# A minibinder for the UPF0102 protein DMG07_05070

The starting design is a helical minibinder of 64 residues that lies across helices and strands of its target, the UPF0102 protein DMG07_05070 from an Acidobacteriota bacterium. All structures and binding effects here are computed, not measured.

Target sequence: MVASRNIRGVAAGHLVVGRRGERLACRFLLARGFDVVARRFRGRSGEIDLVGFDGETLVFVEIKTRASRDFGHPWEFVDWEKQRRLVATAQEFIARYDLGQYGYRFDIVSVVAPGTAEEEIVLYRNAF

Starting binder: RELIRRLLAASPDEAREMLREYDADDELEGDDEDLEAARLYVYQRRVNGRATEPAARAVERLLA

Folding the sequences together gives this model.
Amino acid sequence: MVASRNIRGVAAGHLVVGRRGERLACRFLLARGFDVVARRFRGRSGEIDLVGFDGETLVFVEIKTRASRDFGHPWEFVDWEKQRRLVATAQEFIARYDLGQYGYRFDIVSVVAPGTAEEEIVLYRNAF
Amino acid sequence: RELIRRLLAASPDEAREMLREYDADDELEGDDEDLEAARLYVYQRRVNGRATEPAARAVERLLA
Repeated sequence: MVASRNIRGVAAGHLVVGRRGERLACRFLLARGFDVVARRFRGRSGEIDLVGFDGETLVFVEIKTRASRDFGHPWEFVDWEKQRRLVATAQEFIARYDLGQYGYRFDIVSVVAPGTAEEEIVLYRNAF
Repeated sequence: RELIRRLLAASPDEAREMLREYDADDELEGDDEDLEAARLYVYQRRVNGRATEPAARAVERLLA
């Protein structure tokens, strides 16, 4: 839910905010030299927001968009069950393209208050 | 489909820049799953000099 300006519909606002956060995270990662491979990769076990390469390391990225910092710490948004689904889904991606030769990791990109003066984007490498 | 053909015709460095511009464009909200194989192909060709078989086969299927 976007908190700073409530002129959007609640259900539609949720979907729009999510895509804005994903776009901001993608541009943030591109600026840091990532090569994007997939966005919103869907497997049998779940969905991964972004898959890319940081140099020669395969990186699976979860993007967490929040209206403000007051909604808790970044690690509270990726619970144990979600982590398990992300790992399983990442393994599906690796198997699909025979990428077992690459080292890989899971990152979180936190996007706070997208589109406002308080916007903040933070990368948490090796988050799980 | 037309973007994928352009990516394959370009040099590895040109293809990378084309993808970076495409992925940075805020106006594109579509499903990018068709580009997944092409993006991997471009990356592998640039870094390793050639794509692995799964990416190459997937790209061939998209263009068939």

The binder's helix 2 meets target L30, D35, V36 and R39. Its helix 3 sets L40 and Y43 against a hydrophobic patch around target F53, with salt bridges at the edges, and its helix 4 reaches target Y97 and D98. Each step alters the incumbent, the best design so far, and is compared with it.

## Helix 3 and the approach from helix 2

Step 1. Binder R39 touches target V36 and V37, hydrogen bonds to the V37 backbone and lies near the target's own R39. Binder N48 hydrogen bonds to target Y102. What do R39K and N48H do?

Prediction: The pair is expected to enhance affinity and is carried forward. K39 still touches target V37, while H48 keeps the hydrogen bond and rests against target E56 and Y102. Less repulsion between positive charges and extra ring packing may both contribute.

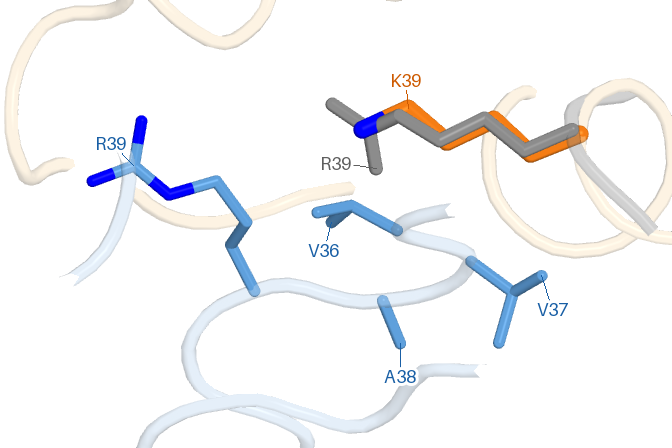
R39K beside target V36, V37, A38 and R39, with the old side chain gray, the new one orange and target residues blue. Dashes in these pictures mark polar contacts in a single prediction; the text follows the consensus of the predictions, so the two can differ.

Step 2. What follows from D25E and L40F, where binder D25 forms a salt bridge with target R27 and L40 nestles among target F53, Y97 and L99?

Prediction: Binding is predicted to weaken. E25 loses the bridge and only grazes target R23 and R39, while F40 adds target V37 and F93. The lost charge pair or a crowded ring could outweigh that extra contact.

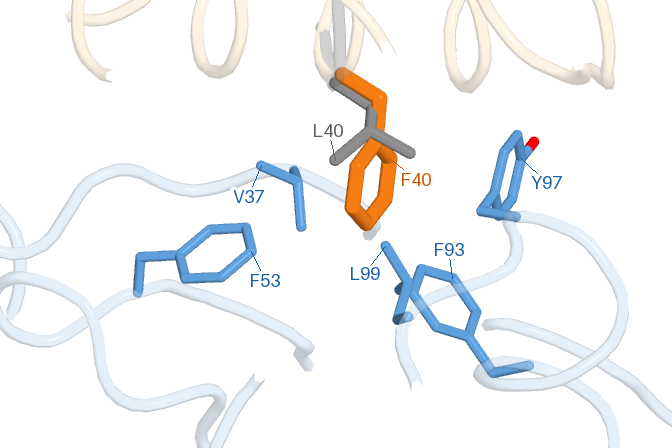
L40F among target V37, F53, F93, Y97 and L99.

Step 3. Binder loop residue D31 lies against target A38 and R39, hydrogen bonding to the latter's backbone, and binder R46 pairs with target D35. How do D31V and R46A fare?

Prediction: They are expected to reduce affinity. V31 shifts to target R40, and A46 makes no lasting contact. Both remove polar interactions with the target's strands, so either may be responsible.

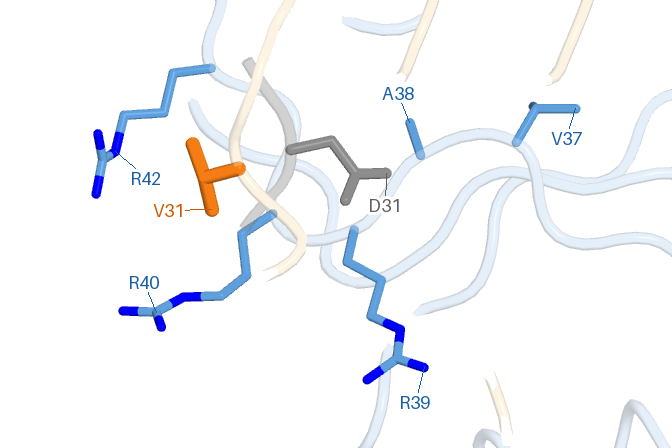
D31V near target A38, R39 and R40.

Step 4. In helix 2, D23 touches target V36 and hydrogen bonds through its backbone to target R39, while D25 pairs with target R27. What about D23E with D25L?

Prediction: Expected affinity is about the same, and the incumbent stays. L25 loses contact, but E23 forms a salt bridge with target R39, as does binder D26 with target R23. On this arginine-rich surface, one charge pair can perhaps replace another.

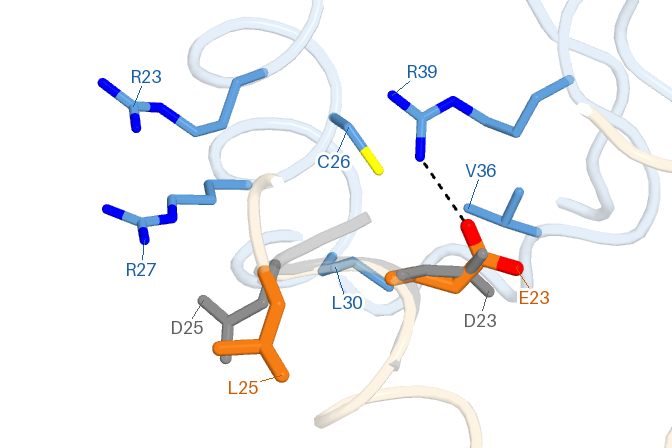
D23E and D25L near target R23, R27, V36 and R39.

Step 5. What happens with E29Q and L40K, given that binder E29 only brushes target R42 and L40 sits against target F53, Y97 and L99?

Prediction: These substitutions are predicted to weaken binding greatly, and the binder can no longer be placed reliably. Putting a charge into a hydrophobic patch is the likelier cause, since lysine must shed water to sit there, though its effect is not isolated.

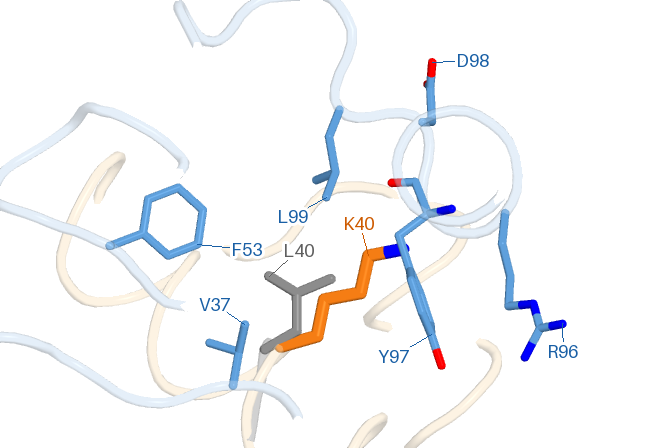
L40K laid onto the incumbent's pose, near target F53, Y97 and L99.

## Binder position 43 and the loop before helix 3

Step 6. Binder Y43 rests on target D35 and F53 and hydrogen bonds to the target's G55 backbone. What if Y43F accompanies D23E, at the contact with target V36 and R39?

Prediction: Binding is predicted to be essentially unchanged, so neither is kept. F43 loses the hydrogen bond but touches target D35, F53 and Y102, and E23 bridges to target R39. The hydroxyl seems dispensable, unless that bridge masks its loss.

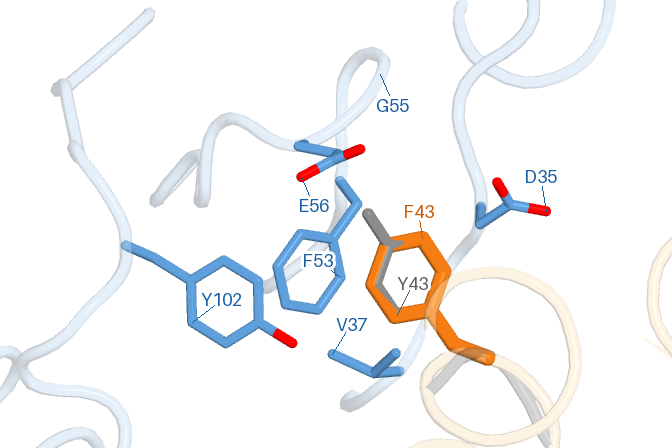
Y43F beside target D35, F53, G55 and Y102.

Step 7. What does Y43G alone do, removing the side chain that meets target D35, F53 and G55?

Prediction: It is expected to reduce affinity sharply. G43 scarcely reaches target F53, and binder H48 loses its hydrogen bond to target Y102. The ring probably supplies essential packing, and glycine may also loosen the helix.

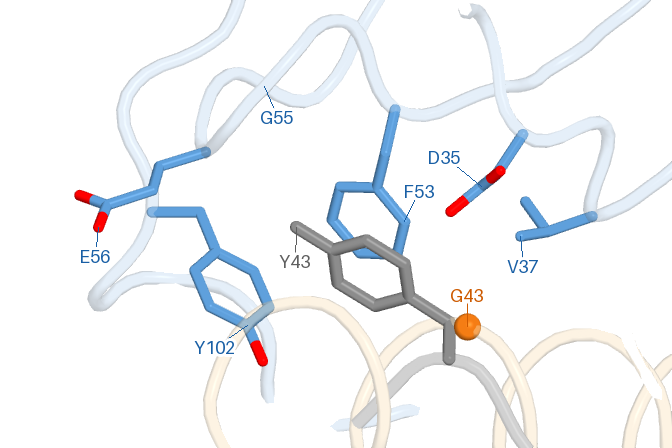
Y43G facing target D35, F53, G55 and Y102.

Step 8. Binder L28 touches target R19 and makes a backbone hydrogen bond to target R40, while K39 leans on target V37. How do L28H and K39D compare?

Prediction: Much weaker binding is predicted, with no dependable binding arrangement to inspect. One possibility is that aspartate is too short and polar to cover target V37 as lysine's hydrocarbon stem can, but H28 may share the blame.

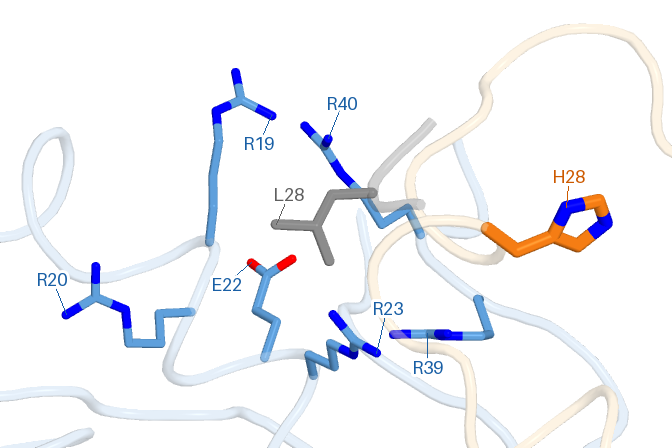
L28H laid onto the incumbent's pose, near target R19, R23, R39 and R40.

Step 9. Binder R20 lies on target L30 and hydrogen bonds to the backbone of target L30 and F34. What comes of R20E together with Y43L, at the contact with target D35, F53 and G55?

Prediction: A large reduction in affinity is expected. E20 hardly meets target L30, and L43 touches target D35, V37 and F53 without the hydrogen bond. Glutamate cannot donate to backbone carbonyls as arginine does, and leucine may be a poor replacement for a flat ring.

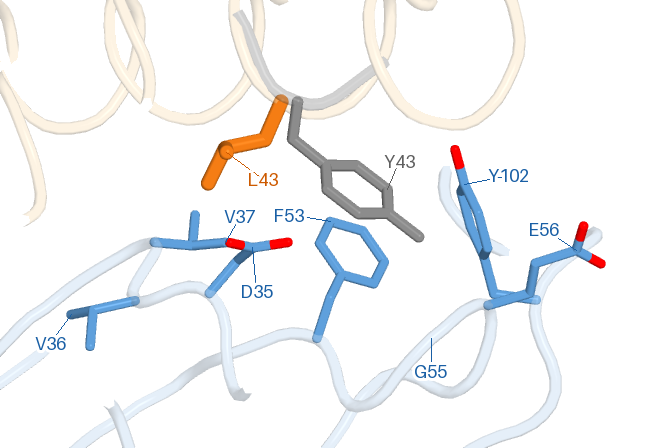
Y43L among target D35, V37, F53 and G55.

Step 10. What is the effect of L28M and K39G, replacing the binder's contacts with target R19 and R40 and with target V37, respectively?

Prediction: Together they are predicted to weaken binding. M28 only skims target R19, G39 has no stable contact, and binder D31 loses its backbone pairing with target R39. Removing the lysine may cost both packing and helix stability.

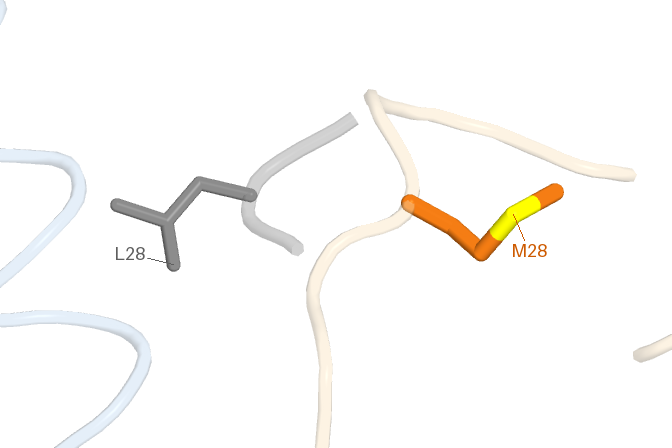
L28M, with the old binder laid onto the new pose and no target residue close enough to draw.

Step 11. Binder E29 makes only glancing contact with target R42. What does shortening it through E29D do?

Prediction: Affinity is expected to hold roughly steady, and the incumbent remains. D29 gains a salt bridge with target R40, but such a pair on a flexible loop may only just repay the cost of displacing water.

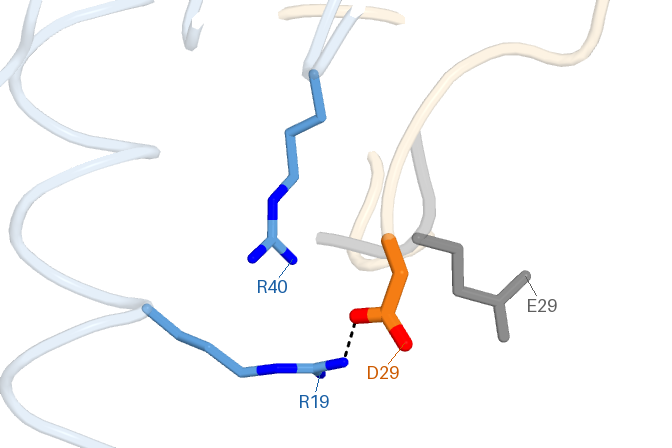
E29D near target R19 and R40.

## The flanks: helix 2, the loops and helix 4

Step 12. Binder L28 meets target R19 and R40, and T52, in the loop after helix 3, hydrogen bonds to the target's Y97 backbone. What do L28S and T52Y bring?

Prediction: They are predicted to strengthen binding, and both enter the incumbent. S28 has no persistent contact and Y52 merely brushes target Q101 and Y102, so their own contacts do not explain the gain. Binder E29 now pairs with target R40, perhaps because the loop settles differently.

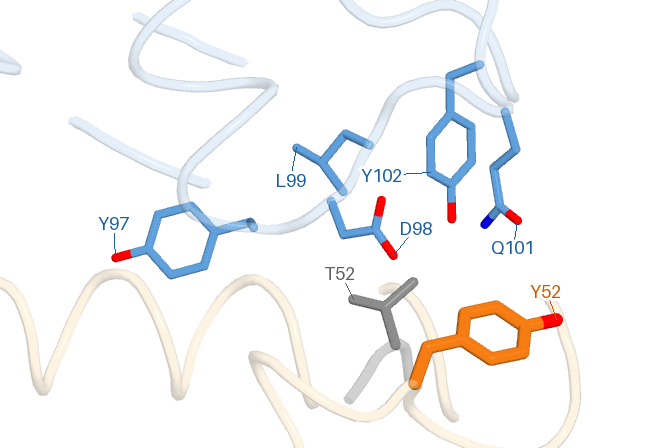
T52Y near target Y97, D98, Q101 and Y102.

Step 13. Binder R20 hydrogen bonds to the backbone of target L30 and F34, and the backbone of binder A24 bonds to target R27. How does helix 2 take R20A and A24L?

Prediction: The combination is expected to reduce affinity. A20 still touches target L30, and L24 lies against target C26, R27 and L30. That packing apparently fails to repay the loss of the arginine's hydrogen bonds and binder D25's bridge to target R27.

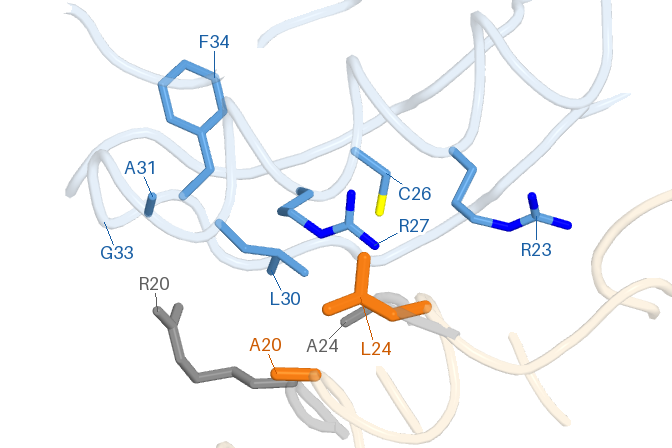
A24L and R20A beside target C26, R27, L30 and F34.

Step 14. A55, in binder helix 4, has no regular contact with the target. What does A55V change?

Prediction: This substitution is expected to enhance affinity and is kept. V55 reaches target Y97, while binder L40 trades target F53 for V37. The larger nonpolar side chain probably fills space beside the tyrosine ring.

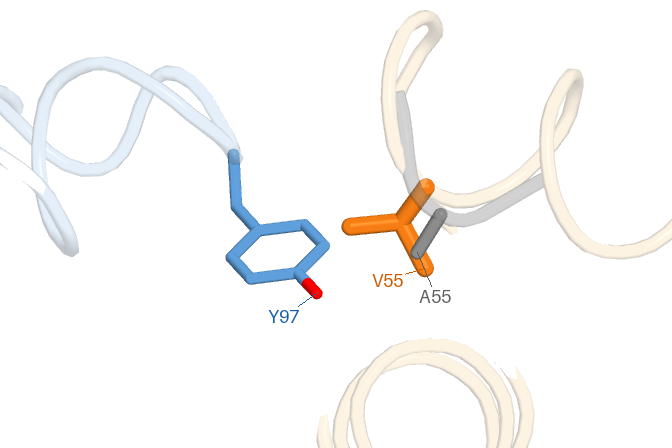
A55V beside target Y97.

Step 15. Binder G30 lightly touches target R39 and R40, and Y43 now meets target D35, F53, G55 and Y102. Where do G30D and Y43L lead?

Prediction: Binding is predicted to weaken substantially. D30 rests on target R40 and nearby salt bridges rearrange, while L43 retains only target D35 and F53. This again suggests a need for the ring, although leucine comes with a second substitution both times.

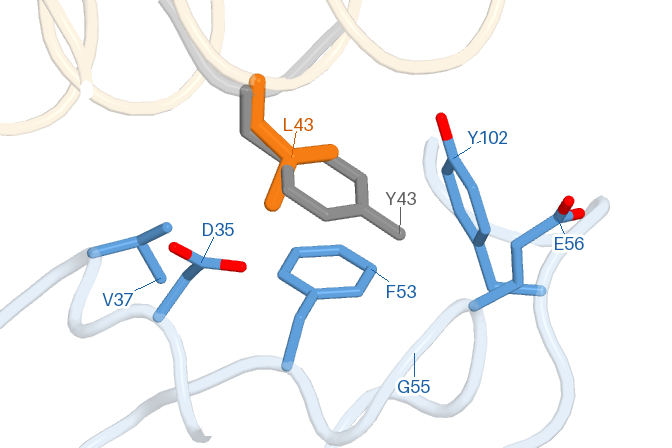
Y43L near target D35, F53, G55 and Y102.

Step 16. With V55 in place, binder R20 still bonds to target L30 and F34, and A24 to target R27. What do R20A and A24L do in this setting?

Prediction: Once more they are predicted to weaken binding. A20 and L24 pack as before, and binder D25 again loses target R27, supporting the idea that polar contacts matter along this helix.

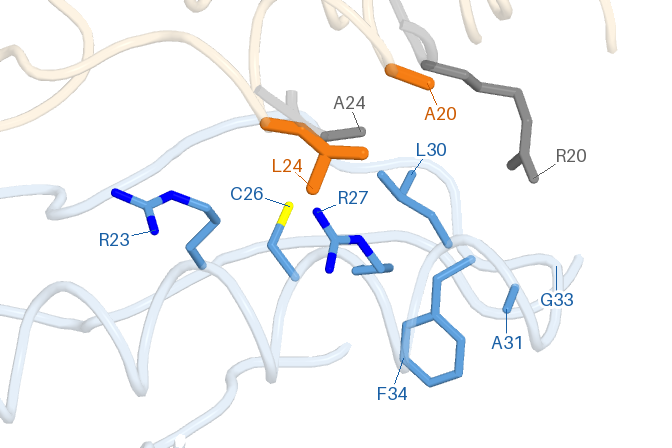
A24L and R20A facing target C26, R27, L30 and G33.

Step 17. What results from D23S and D31G, when binder D23 touches target V36 and D31 lies on target A38 and R39, bonding to the latter's backbone?

Prediction: The pair is expected to reduce affinity markedly. S23 makes only faint contacts, and G31 keeps just the backbone pairing with target R39. Both remove packing and negative charge beside a positive surface, which plausibly explains the loss.

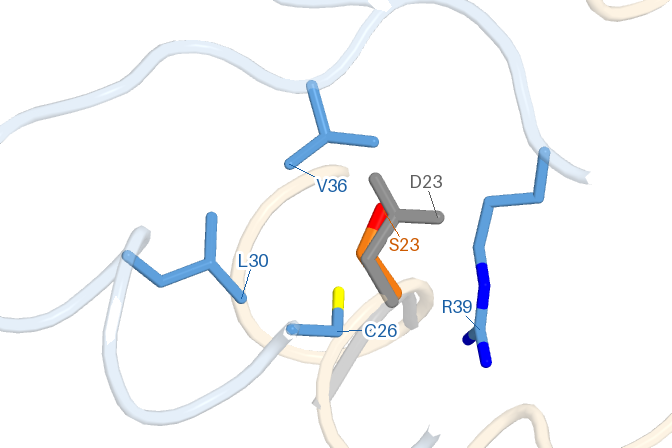
D23S near target C26, L30, V36 and R39.

## Around target Y97

Step 18. Binder E36 touches target A38, F41 and Y97 and hydrogen bonds to that tyrosine, while R20 holds the backbone of target L30 and F34. How do R20H and E36W fare?

Prediction: Weaker binding is predicted. H20 still touches target L30, and W36 target A38 and F41, but neither retains its predecessor's hydrogen bonding. Packing alone seems insufficient at one or both sites.

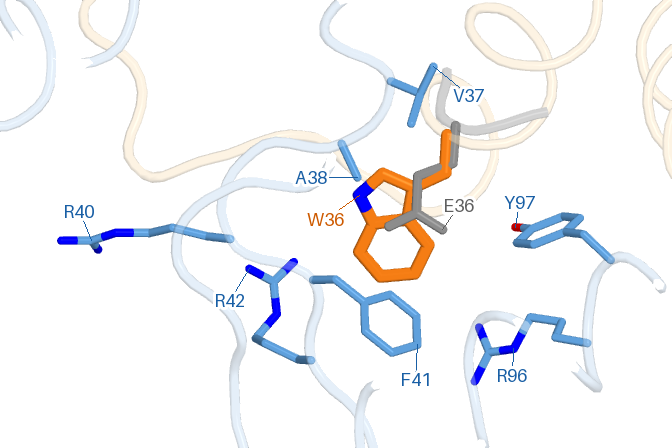
E36W among target A38, F41, R96 and Y97.

Step 19. Binder R45, in helix 3, has no steady partner on the target, and Y52 only grazes target Q101. What about R45M with Y52T?

Prediction: They are expected to enhance affinity, and both are retained. M45 likewise has no steady contact, while T52 regains its bond to the target's Y97 backbone and touches target D98. That may help, though an indirect effect of M45 cannot be excluded. Since swaps in both directions at position 52 accompany gains, neither can be credited alone.

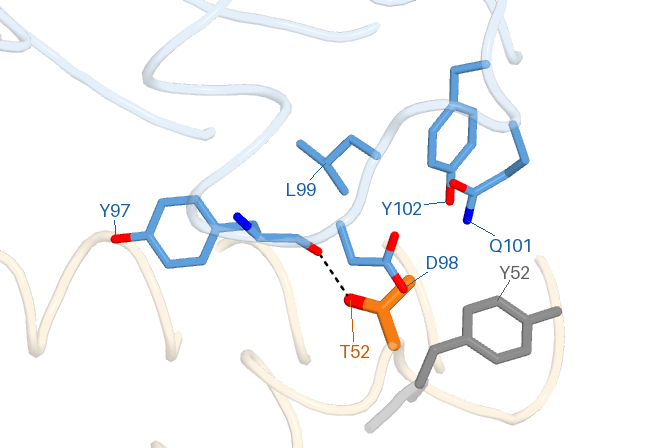
Y52T beside target Y97, D98 and Q101.

## The whole interface

The best design comes from step 19 and carries L28S, R39K, R45M, N48H and A55V, with threonine back at position 52. It is predicted to bind far more strongly than the start, through a confidently modelled interface.

Final binder: RELIRRLLAASPDEAREMLREYDADDESEGDDEDLEAAKLYVYQMRVHGRATEPVARAVERLLA

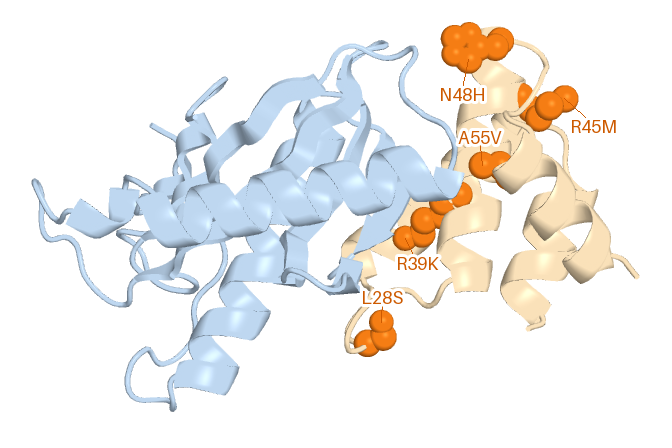
The final complex, with the target pale blue, the binder pale orange and side chains that differ from the start as orange spheres.

The predictions favor a hydrophobic center on binder helix 3: an aromatic ring at 43 against target F53, leucine at 40 near target V37 and Y97, and lysine at 39 lying on target V37. Valine at binder position 55 extends the packing on target Y97 and is the only gain traced to a single substitution. Histidine at 48 and threonine at 52 fit alongside, though their separate contributions are uncertain.

Around that center, the favored binders keep their polar contacts. Binder R20 and D31 hydrogen bond to the target's backbone, E36 engages target R96 and Y97, and R16 and R46 pair with target D35. Acidic side chains from binder position 23 through the following loop face the target's arginines.

The predictions argue against losing the ring at binder position 43 and, less certainly because the substitutions come in pairs, against charge or extra bulk at 40, aspartate or glycine at 39, and trading hydrogen bonds at 20, 31 or 36 for packing alone.